An antibody Fv against a helical surface of YojE

The surface that this antibody covers on YojE, a protein from Bacillales, is mostly helical. It is centred on a helix near the C-terminus, where glutamates lie beside hydrophobic side chains, and extends over neighbouring helices and a loop near the N-terminus. All structures and outcomes described here are predictions from a model, and none has been checked by experiment.

Target sequence: MEKENVNYQQLLEEYRSIWNNRLLTAKDQTSEETLIQAIKRELLDENSHPRIRKDKYEKFYSAVKRVTASQISNESKVKFIEMHIEMMEEIS

Starting design: VH: QVQLLESGAVLARPGTSVKISCKASGFIFNPLPMHWVKQRPGQGLEWIGGNLNLLGVTMYDPKFQGRVTITADTSTSTVFMELSSLRSEDTAVYYCARVYVTGRAYWGQGTLVTVSS VL: DIQMTQSPSSLSASVGDRVTITCKASQDISSFLSWYQQKPEKAPKSLIYYAKKLADGVPSRFSGSGSGTDYTLTISSLQPEDFATYYCLQTYNYPYTFGGGTKVEIK

Backbone model:
Amino acid sequence: MEKENVNYQQLLEEYRSIWNNRLLTAKDQTSEETLIQAIKRELLDENSHPRIRKDKYEKFYSAVKRVTASQISNESKVKFIEMHIEMMEEIS
Amino acid sequence: QVQLLESGAVLARPGTSVKISCKASGFIFNPLPMHWVKQRPGQGLEWIGGNLNLLGVTMYDPKFQGRVTITADTSTSTVFMELSSLRSEDTAVYYCARVYVTGRAYWGQGTLVTVSS
Amino acid sequence: DIQMTQSPSSLSASVGDRVTITCKASQDISSFLSWYQQKPEKAPKSLIYYAKKLADGVPSRFSGSGSGTDYTLTISSLQPEDFATYYCLQTYNYPYTFGGGTKVEIK
């Protein structure tokens, strides 16, 4: 039996559930693009007032802890962590 | 600023093993993720496998499964690839590469492994 | 496994020409396709990632396009330093797979 591959629509739904953000919408974007931008906004703490924003390393630690504690598959956990690692390097 | 530095060229006999290294520096996260890519003389690029993240997950192309082992040592920021039961077709340049999910990548300089009798 | 069919395997062109190279995936790879340039005796170098994003330090004459299964690398005005072999890579799913390469030669 072939191992189940993770698709990005499923990842986006898992992200919505883990981050409790059911209203995260794709504005003429693919599920992949929506997920990538959501991760970026979260790591930069963009929904917080600029004076009280948490730094990206604190946000990264929290994201990894949240993902690893969740009930999603190990394949999804790997994908989320890989995407967060890449985004941290990009926004640095 | 970022650097991937591979170990030196190796001359080996068939049937033996080789272990080569790749040290990462300048990244926020060292040494992972890290991938290994093979290139035979005059041939294309071939993905061998990778050590993907802090969860310790390693993936291999089925063609190499059972003969290759990719490991990491976080304390020295180094990733290793060991290839066993060497054959003449294993003669190649082996690149380490930091390959992100989007395909953004940084490459080591390559390690030539020569297998001859 | 996802098969990447890269074409052509080689091409000859003159300085100033527009060059296109294609990669076709055996399934939808959702823009998780990247392009690398490799000169003889050198490591590959990133050109394009996520189908269309230009890597740092890469000249604007390089561009990527496509979606789904069909992707294209374009060099808008070929320069002498663009003699190289070009590879695509899909990073949608493991195992990661390269295209077979395209050797670009100047006439």
């Amino acid at each position: 039996m072939e191992k189940e591959n993770v698709n990005y629509q499923q990842l986006l739904e898992e992200y919505r559930s883990i981050w409790n953000n059911r209203l995260l919408t794709a504005k003429d974007q693919t599920s992949e693009e929506t997920l990538i931008q959501a991760i970026k906004r979260e790591l930069l703490d963009e929904n917080s007032h600029p004076r009280i924003r948490k730094d990206k390393y604190e946000k990264f630690y929290s994201a990894v802890k949240r993902v690893t504690a969740s009930q999603i598959s190990n394949e999804s956990k790997v994908k989320f962590i890989e995407m967060h690692i890449e985004m941290m390097e990009e926004i640095s | 600023q970022v650097q991937l530095l591979e170990s030196g060229a190796v001359l080996a006999r068939p049937g033996t093993s080789v272990k080569i290294s790749c040290k990462a520096s300048g990244f926020i996260f060292n040494p992972l993720p890290m991938h290994w890519v093979k290139q035979r003389p005059g041939q294309g690029l071939e993905w061998i496998g990778g050590n993907l993240n802090l969860l310790g997950v390693t993936m291999y192309d089925p063609k190499f499964q059972g003969r290759v082992t990719i490991t990491a040592d976080t304390s020295t920021s180094t990733v290793f690839m060991e290839l066993s039961s060497l054959r003449s077709e294993d003669t190649a340049v082996y690149y380490c590469a930091r390959v992100y999910v989007t395909g953004r990548a940084y490459w080591g300089q390559g390690t030539l492994v020569t297998v001859s009798s | 496994d996802i098969q990447m069919t890269q074409s052509p395997s080689s091409l000859s062109a003159s300085v100033g020409d527009r060059v296109t190279i294609t990669c076709k995936a055996s399934q939808d790879i959702s823009s998780f396709l990247s392009w690398y340039q490799q000169k003889p005796e050198k490591a590959p170098k990133s050109l394009i990632y996520y189908a269309k994003k230009l890597a740092d330090g890469v000249p604007s004459r390089f561009s990527g396009s496509g979606s789904g299964t069909d992707y294209t690398l374009t060099i808008s005005s070929l320069q002498p330093e663009d003699f190289a072999t070009y590879y695509c890579l899909q990073t949608y799913n493991y195992p990661y797979t390269f295209g077979g390469g395209t050797k670009v030669e100047i006439k």

Residues are numbered sequentially along each chain rather than by an antibody scheme. Binder residues are marked VH or VL, and unmarked residues belong to YojE.

At the start, VH F29 in CDR-H1 rests against the hydrophobic group of F60, I85 and M88, while CDR-H2 covers V78 and I81. CDR-H3 meets the glutamates: VH R98 forms a salt bridge with E89, VH Y100 lies against E86 and E89, and VH V101 and VH T102 hydrogen-bond to E86. The light chain reaches N5, Y8, E32 and K79. Each round makes one or two swaps in the running best, initially the starting design, and is judged against it.

Round 1. The swap VH P31L, in CDR-H1, gives a much poorer predicted binder. The proline has no steady contact with YojE, and the variant cannot be placed on the target with confidence, so contacts do not explain the loss. Proline restricts the backbone, and its removal may change how the loop sits in this sequence context. The starting design is retained.

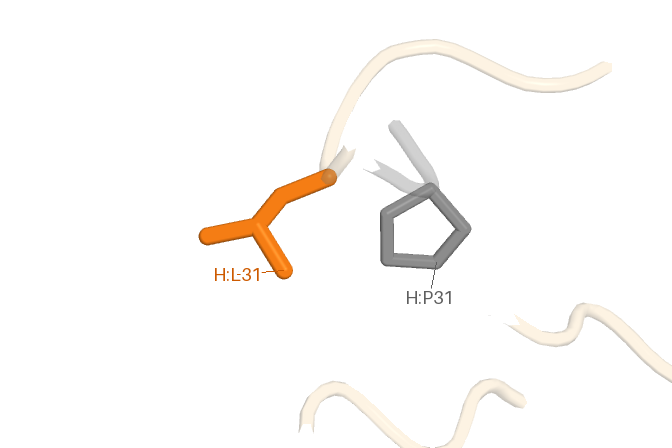
VH P31L, with the variant laid onto the earlier pose, the old side chain in gray and the new one in orange; target residues, blue in the close-ups, are too distant to be drawn here. Only one of the repeated predictions is pictured each time, with dashes for its possible hydrogen bonds; only those that persist from model to model count as bonds in the text.

Round 2. Combining VH P31L with VH P33L, in the same loop, brings a predicted gain. VH L31 makes no lasting contact, but where VH P33 only grazes I85, the longer leucine lies against both I85 and E82. Nearby, VH L32 reaches I85 and VH Y100 gains a hydrogen bond to E89, while the backbone hydrogen bond between VH I28 and E89 is lost. This variant differs from that of round 1 only by VH P33L, which therefore accounts for the recovery, perhaps by covering the helix more fully. Both swaps enter the running best.

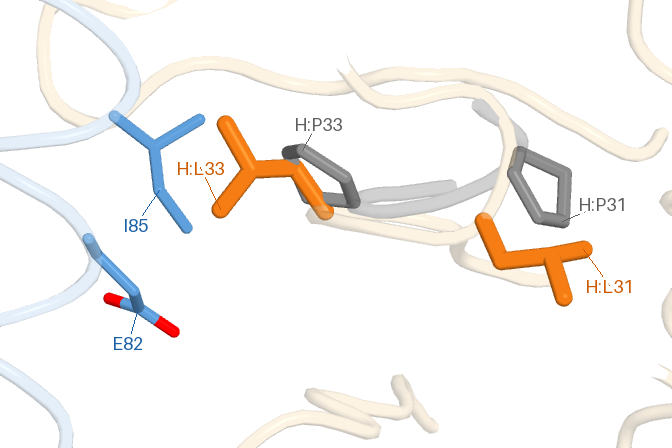
VH P33L and VH P31L, with target residues E82 and I85.

Round 3. With VH Y100F in CDR-H3 and VL Y94I in CDR-L3, predicted binding is far weaker. In the running best, each tyrosine lies against a glutamate and hydrogen-bonds to it, VH Y100 to E89 and VL Y94 to E82. Neither new side chain has a hydroxyl, and no reliable pose emerges. The missing hydrogen bonds are a plausible cause, though the effects of the two swaps cannot be separated. Both are discarded.

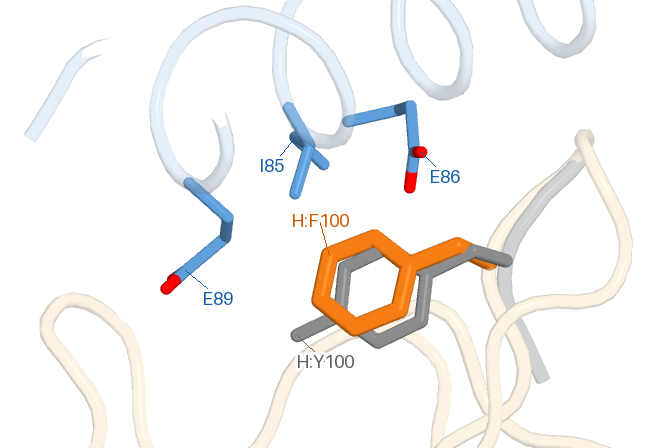
VH Y100F, with target residues I85, E86 and E89.

Round 4. VH L55F in CDR-H2 and VH R98E at the base of CDR-H3 together cause a large predicted loss and are not kept. The leucine normally fits against K77, V78 and I81, and the arginine pairs with E89. The variant's position on YojE is uncertain. Reversing a charge beside E89 would be expected to turn attraction into repulsion, but the bulkier phenylalanine may also fit poorly.

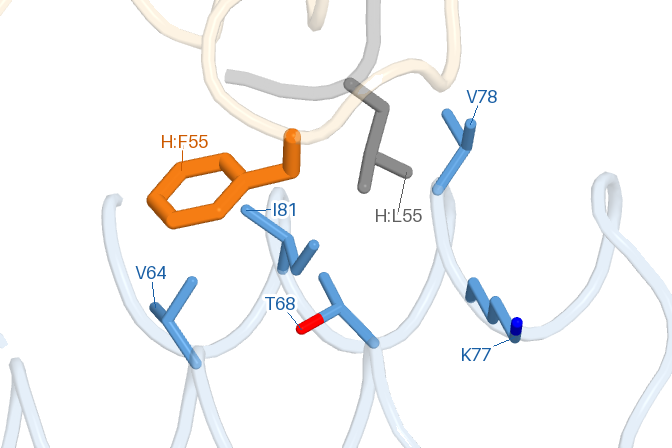
VH L55F, with target residues V64, T68, K77, V78 and I81.

Round 5. The variant carrying VH L33E and VH Y100R is a much poorer predicted binder. It gives up the leucine that covers E82 and I85 as well as the tyrosine that meets E86 and E89, and it has no dependable pose. A glutamate is probably ill suited to a site between an acid and a hydrophobic side chain, and arginine may not reproduce the fit of the ring. Either could be responsible, and the running best stands.

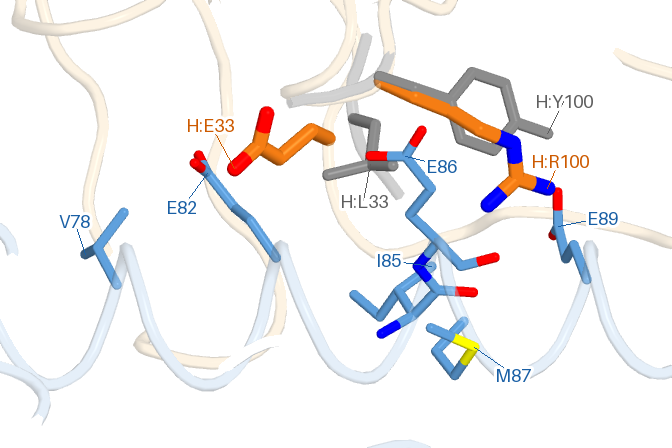
VH L33E and VH Y100R laid onto the earlier pose, with target residues including E82, I85, E86 and E89.

Round 6. On its own, VL N93S in CDR-L3 makes predicted binding far weaker. The asparagine lies along N5 and V6 in the target's N-terminal loop and hydrogen-bonds to the backbone of V6. Serine is also polar, but may be too short to do the same, an inference that cannot be checked because the complex is not modelled with confidence. The asparagine stays.

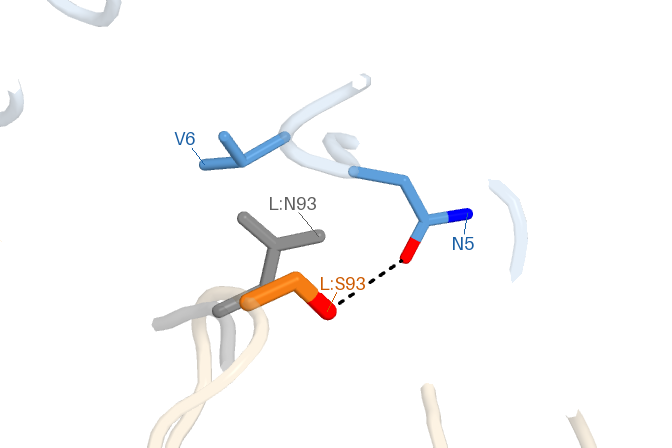
VL N93S, with target residues N5 and V6.

Round 7. VH L32F, in CDR-H1, results in a predicted loss. The ring touches I85 as the leucine does, but its neighbours lose contacts: VH I28 with E89, VH F29 with F60 and VH L33 with I85. Additions elsewhere, including a salt bridge from VH R104 to E89 and a backbone hydrogen bond between VL T91 and K79, do not compensate. The extra bulk may unsettle the rest of the loop, and the swap is dropped.

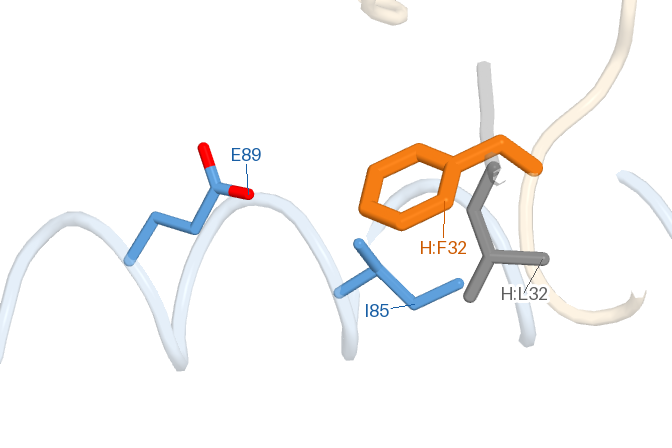
VH L32F, with target residues I85 and E89.

Round 8. Pairing VL F32I in CDR-L1 with VL Y94I yields a much poorer predicted binder, which is set aside. In the running best, VL F32 rests on Y8 and E32, and VL Y94 touches and hydrogen-bonds to E82. No trustworthy pose is found with the isoleucines, which offer neither a flat ring nor a hydroxyl. VL Y94I is shared with round 3, which casts suspicion on it without isolating its effect.

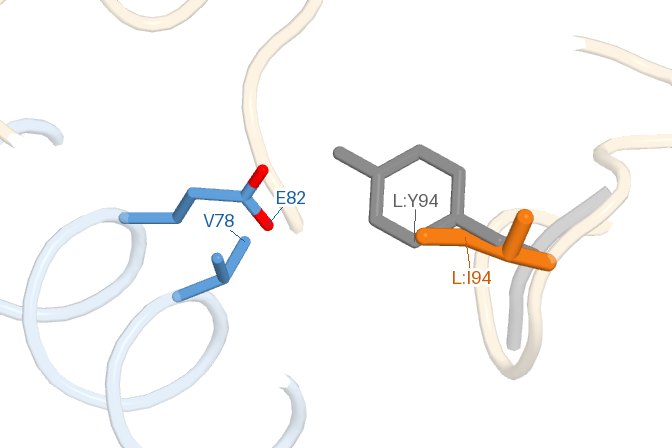
VL Y94I laid onto the earlier pose, with target residues V78 and E82.

Round 9. VH F29Y and VL N93K produce a large predicted loss. The phenylalanine sits among F60, I85, M88 and E89, a largely nonpolar site where an added hydroxyl could be costly to bury. Lysine, meanwhile, replaces the asparagine that bonds to the V6 backbone, at a position already sensitive in round 6. The variant cannot be positioned reliably, the share of each swap is unknown, and neither is kept.

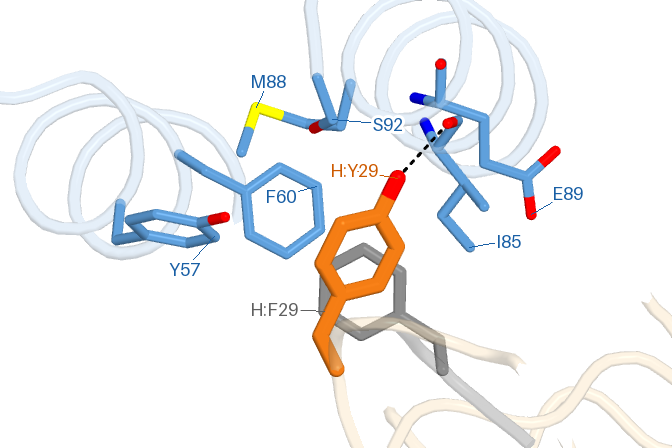
VH F29Y, with target residues Y57, F60, I85, M88, E89 and S92.

Round 10. After VH F27Y, in CDR-H1, predicted binding is weaker. The phenylalanine only brushes E89, and the tyrosine has no steady contact, so the effect is probably indirect. VH L32 and VH L33 both leave I85, and VH I28 leaves E89, although other contacts form, such as VH L31 with F60. As in round 7, rearranged CDR-H1 contacts accompany the loss, and the running best is unchanged.

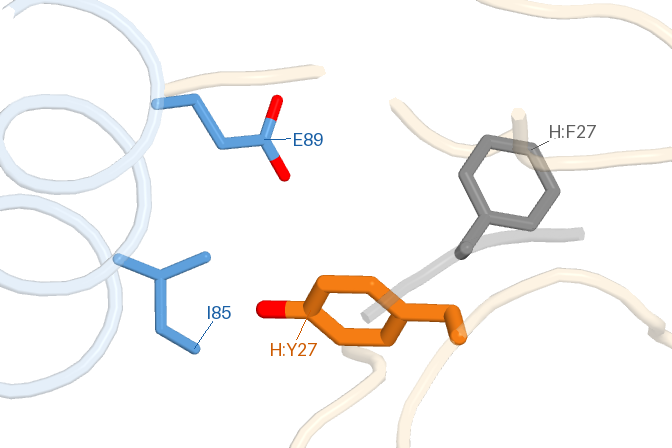
VH F27Y, with the old binder laid onto the new pose and target residues I85 and E89.

Round 11. VH V57I in CDR-H2 with VH V101H in CDR-H3 makes a far poorer predicted binder. The isoleucine keeps the contact with V78 and adds N74. The histidine keeps the contact with M83 and the backbone hydrogen bond to E86, and gains a hydrogen bond to Y8, but no longer touches E82. The light chain also gains contacts, so the size of the loss is not evident from the interface. Fitting a larger, polar ring into the valine's place may carry a cost. Neither swap is adopted.

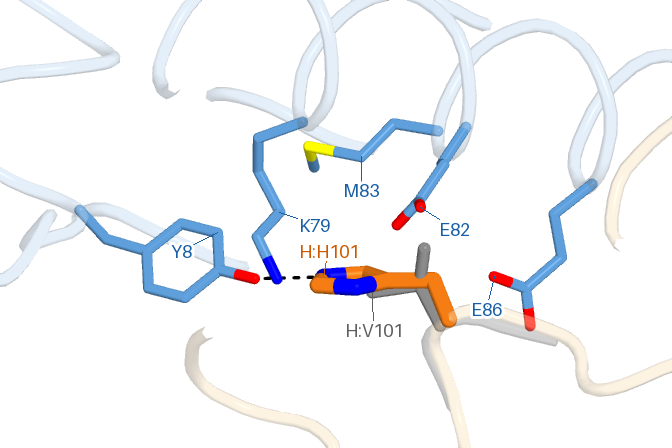
VH V101H, with target residues Y8, K79, E82, M83 and E86.

Round 12. VH L32N in CDR-H1 with VH V99I in CDR-H3 makes a better predicted binder. The asparagine only skims I85, against which the leucine rests, and the isoleucine just reaches E82, whereas the valine has no steady contact. The pose shifts: VH L31 settles against F60 and I85 and VH V57 meets N74, while VH I28 leaves E89, VH F29 leaves F60 and VH L33 leaves I85. These exchanges do not clearly explain the gain, which may come from loop shape and cannot be assigned to either swap. Both are carried forward.

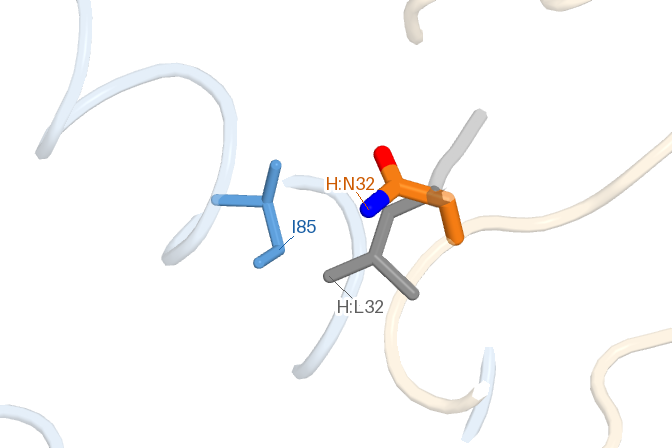
VH L32N, with target residue I85.

Round 13. VH L31P restores the original proline, and predicted binding is stronger. The leucine's contacts with F60 and I85 disappear, and the proline makes no steady ones of its own. The pose shifts again, bringing VH I28 against M88 and E89 and VH F29 against Y57, at the expense of salt bridges from VH R98 to E82 and from VH R104 to E89. Proline is favored over leucine here as in round 1, possibly because it shapes the loop for its hydrophobic neighbours. This variant becomes the running best.

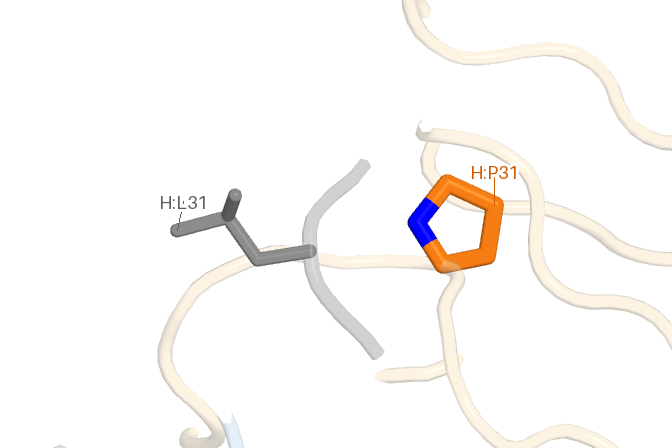
VH L31P, with the old binder laid onto the new pose and no target residue near enough to be drawn.

Round 14. The swaps VH F29V and VH Y100D lead to a large predicted loss and are rejected. VH F29 now spans Y57, F60, I85 and M88, a patch that valine is probably too small to cover. Aspartate removes the tyrosine's ring and hydroxyl and would bring a negative charge near E86 and E89. No convincing pose is available to distinguish these explanations.

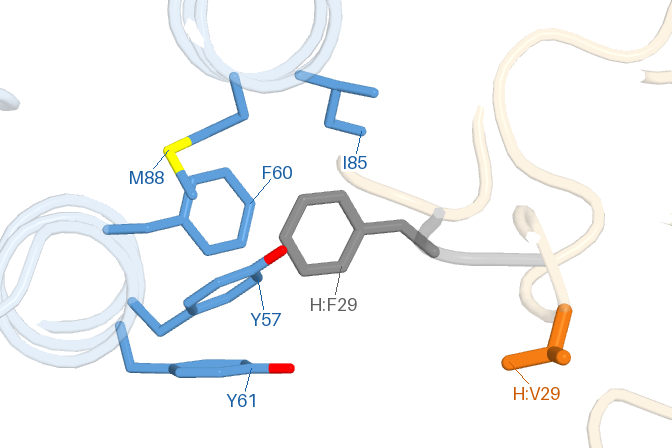
VH F29V laid onto the earlier pose, with target residues Y57, F60, Y61, I85 and M88.

Round 15. When VH F29V is paired with VH Y100R instead, predicted binding is again far weaker. The valine holds none of the phenylalanine's contacts, while the arginine trades the tyrosine's interactions for contact with I85 and a salt bridge to E89. In the shifted pose, VH P31 moves onto F60 and I85, and VH I28 comes away from M88 and E89. A complementary charge is thus not enough to offset the removal of both rings, and the pair is discarded.

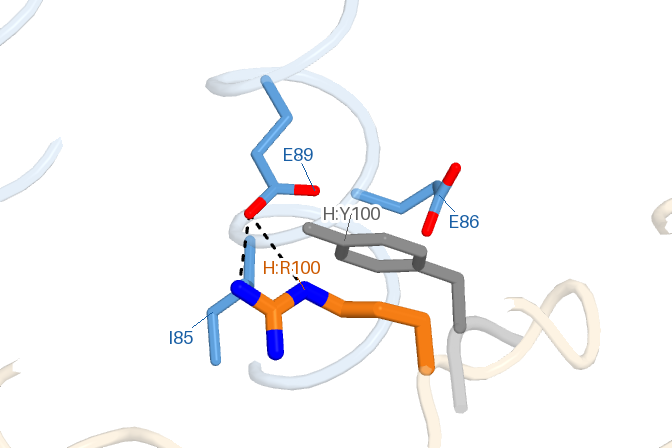
VH Y100R, with target residues I85, E86 and E89.

Round 16. VH Y100D alone gives a much poorer predicted binder. The tyrosine that lies along E86 and E89 and hydrogen-bonds to the latter is gone, and the pose is uncertain even with VH F29 intact. Charge repulsion probably contributes. The variants carrying phenylalanine or arginine here also fare badly, albeit alongside other swaps, which suggests a preference for the ring and hydroxyl together. The tyrosine is retained.

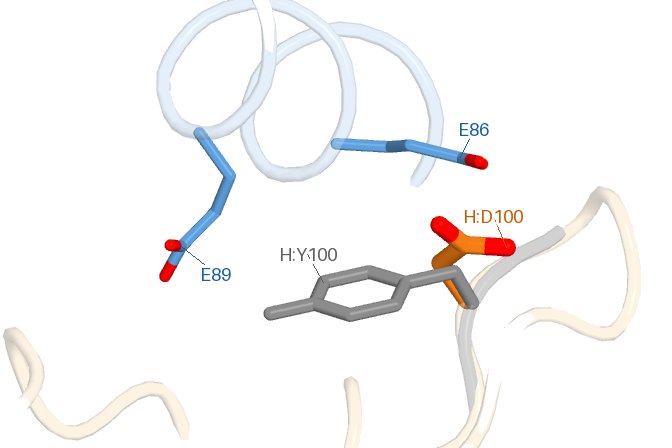
VH Y100D laid onto the earlier pose, with target residues E86 and E89.

The best design overall is that of round 13, which differs from the start by VH L32N, VH P33L and VH V99I. It is a far better predicted binder than the starting design, and its interface is modelled with confidence.

Final design: VH: QVQLLESGAVLARPGTSVKISCKASGFIFNPNLMHWVKQRPGQGLEWIGGNLNLLGVTMYDPKFQGRVTITADTSTSTVFMELSSLRSEDTAVYYCARIYVTGRAYWGQGTLVTVSS VL: DIQMTQSPSSLSASVGDRVTITCKASQDISSFLSWYQQKPEKAPKSLIYYAKKLADGVPSRFSGSGSGTDYTLTISSLQPEDFATYYCLQTYNYPYTFGGGTKVEIK

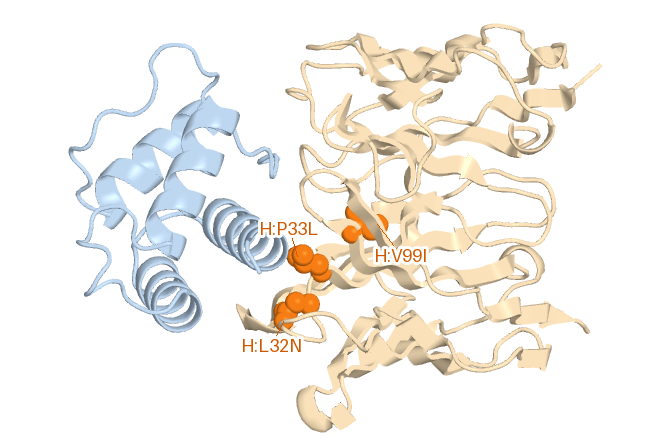
The whole final complex, with YojE in pale blue, the binder in pale orange and the side chains that differ from the start as orange spheres.

On this surface, the predictions favor a binder that covers the hydrophobic residues while offering polar partners to the adjacent glutamates. The cover comes from an aromatic ring at VH F29, against Y57, F60, I85 and M88, from VH L33 over E82 and I85, and from the aliphatic side chains of CDR-H2 around V78 and I81. Among the glutamates, E89 is met by the positive charge of VH R98 and the hydroxyl of VH Y100, E86 by hydrogen bonds from VH T102 and the backbone of VH V101, and E82 by VL Y94. The ring of VL F32 on Y8 and the amide of VL N93 beside V6 complete the interface.

The evidence is most direct for proline at VH 31, leucine at VH 33, tyrosine at VH 100 and asparagine at VL 93, whereas VH N32 and VH I99 are supported only as a pair. The predictions argue against an acid at VH 100, a shorter side chain at VL 93, and added bulk at VH 27 or VH 32. Paired swaps also caution against placing other acids near the glutamates or trading the contacting aromatic rings for smaller aliphatic groups. An added hydrogen bond or salt bridge does not by itself ensure a predicted gain, and is best judged together with the fit of the surrounding loops.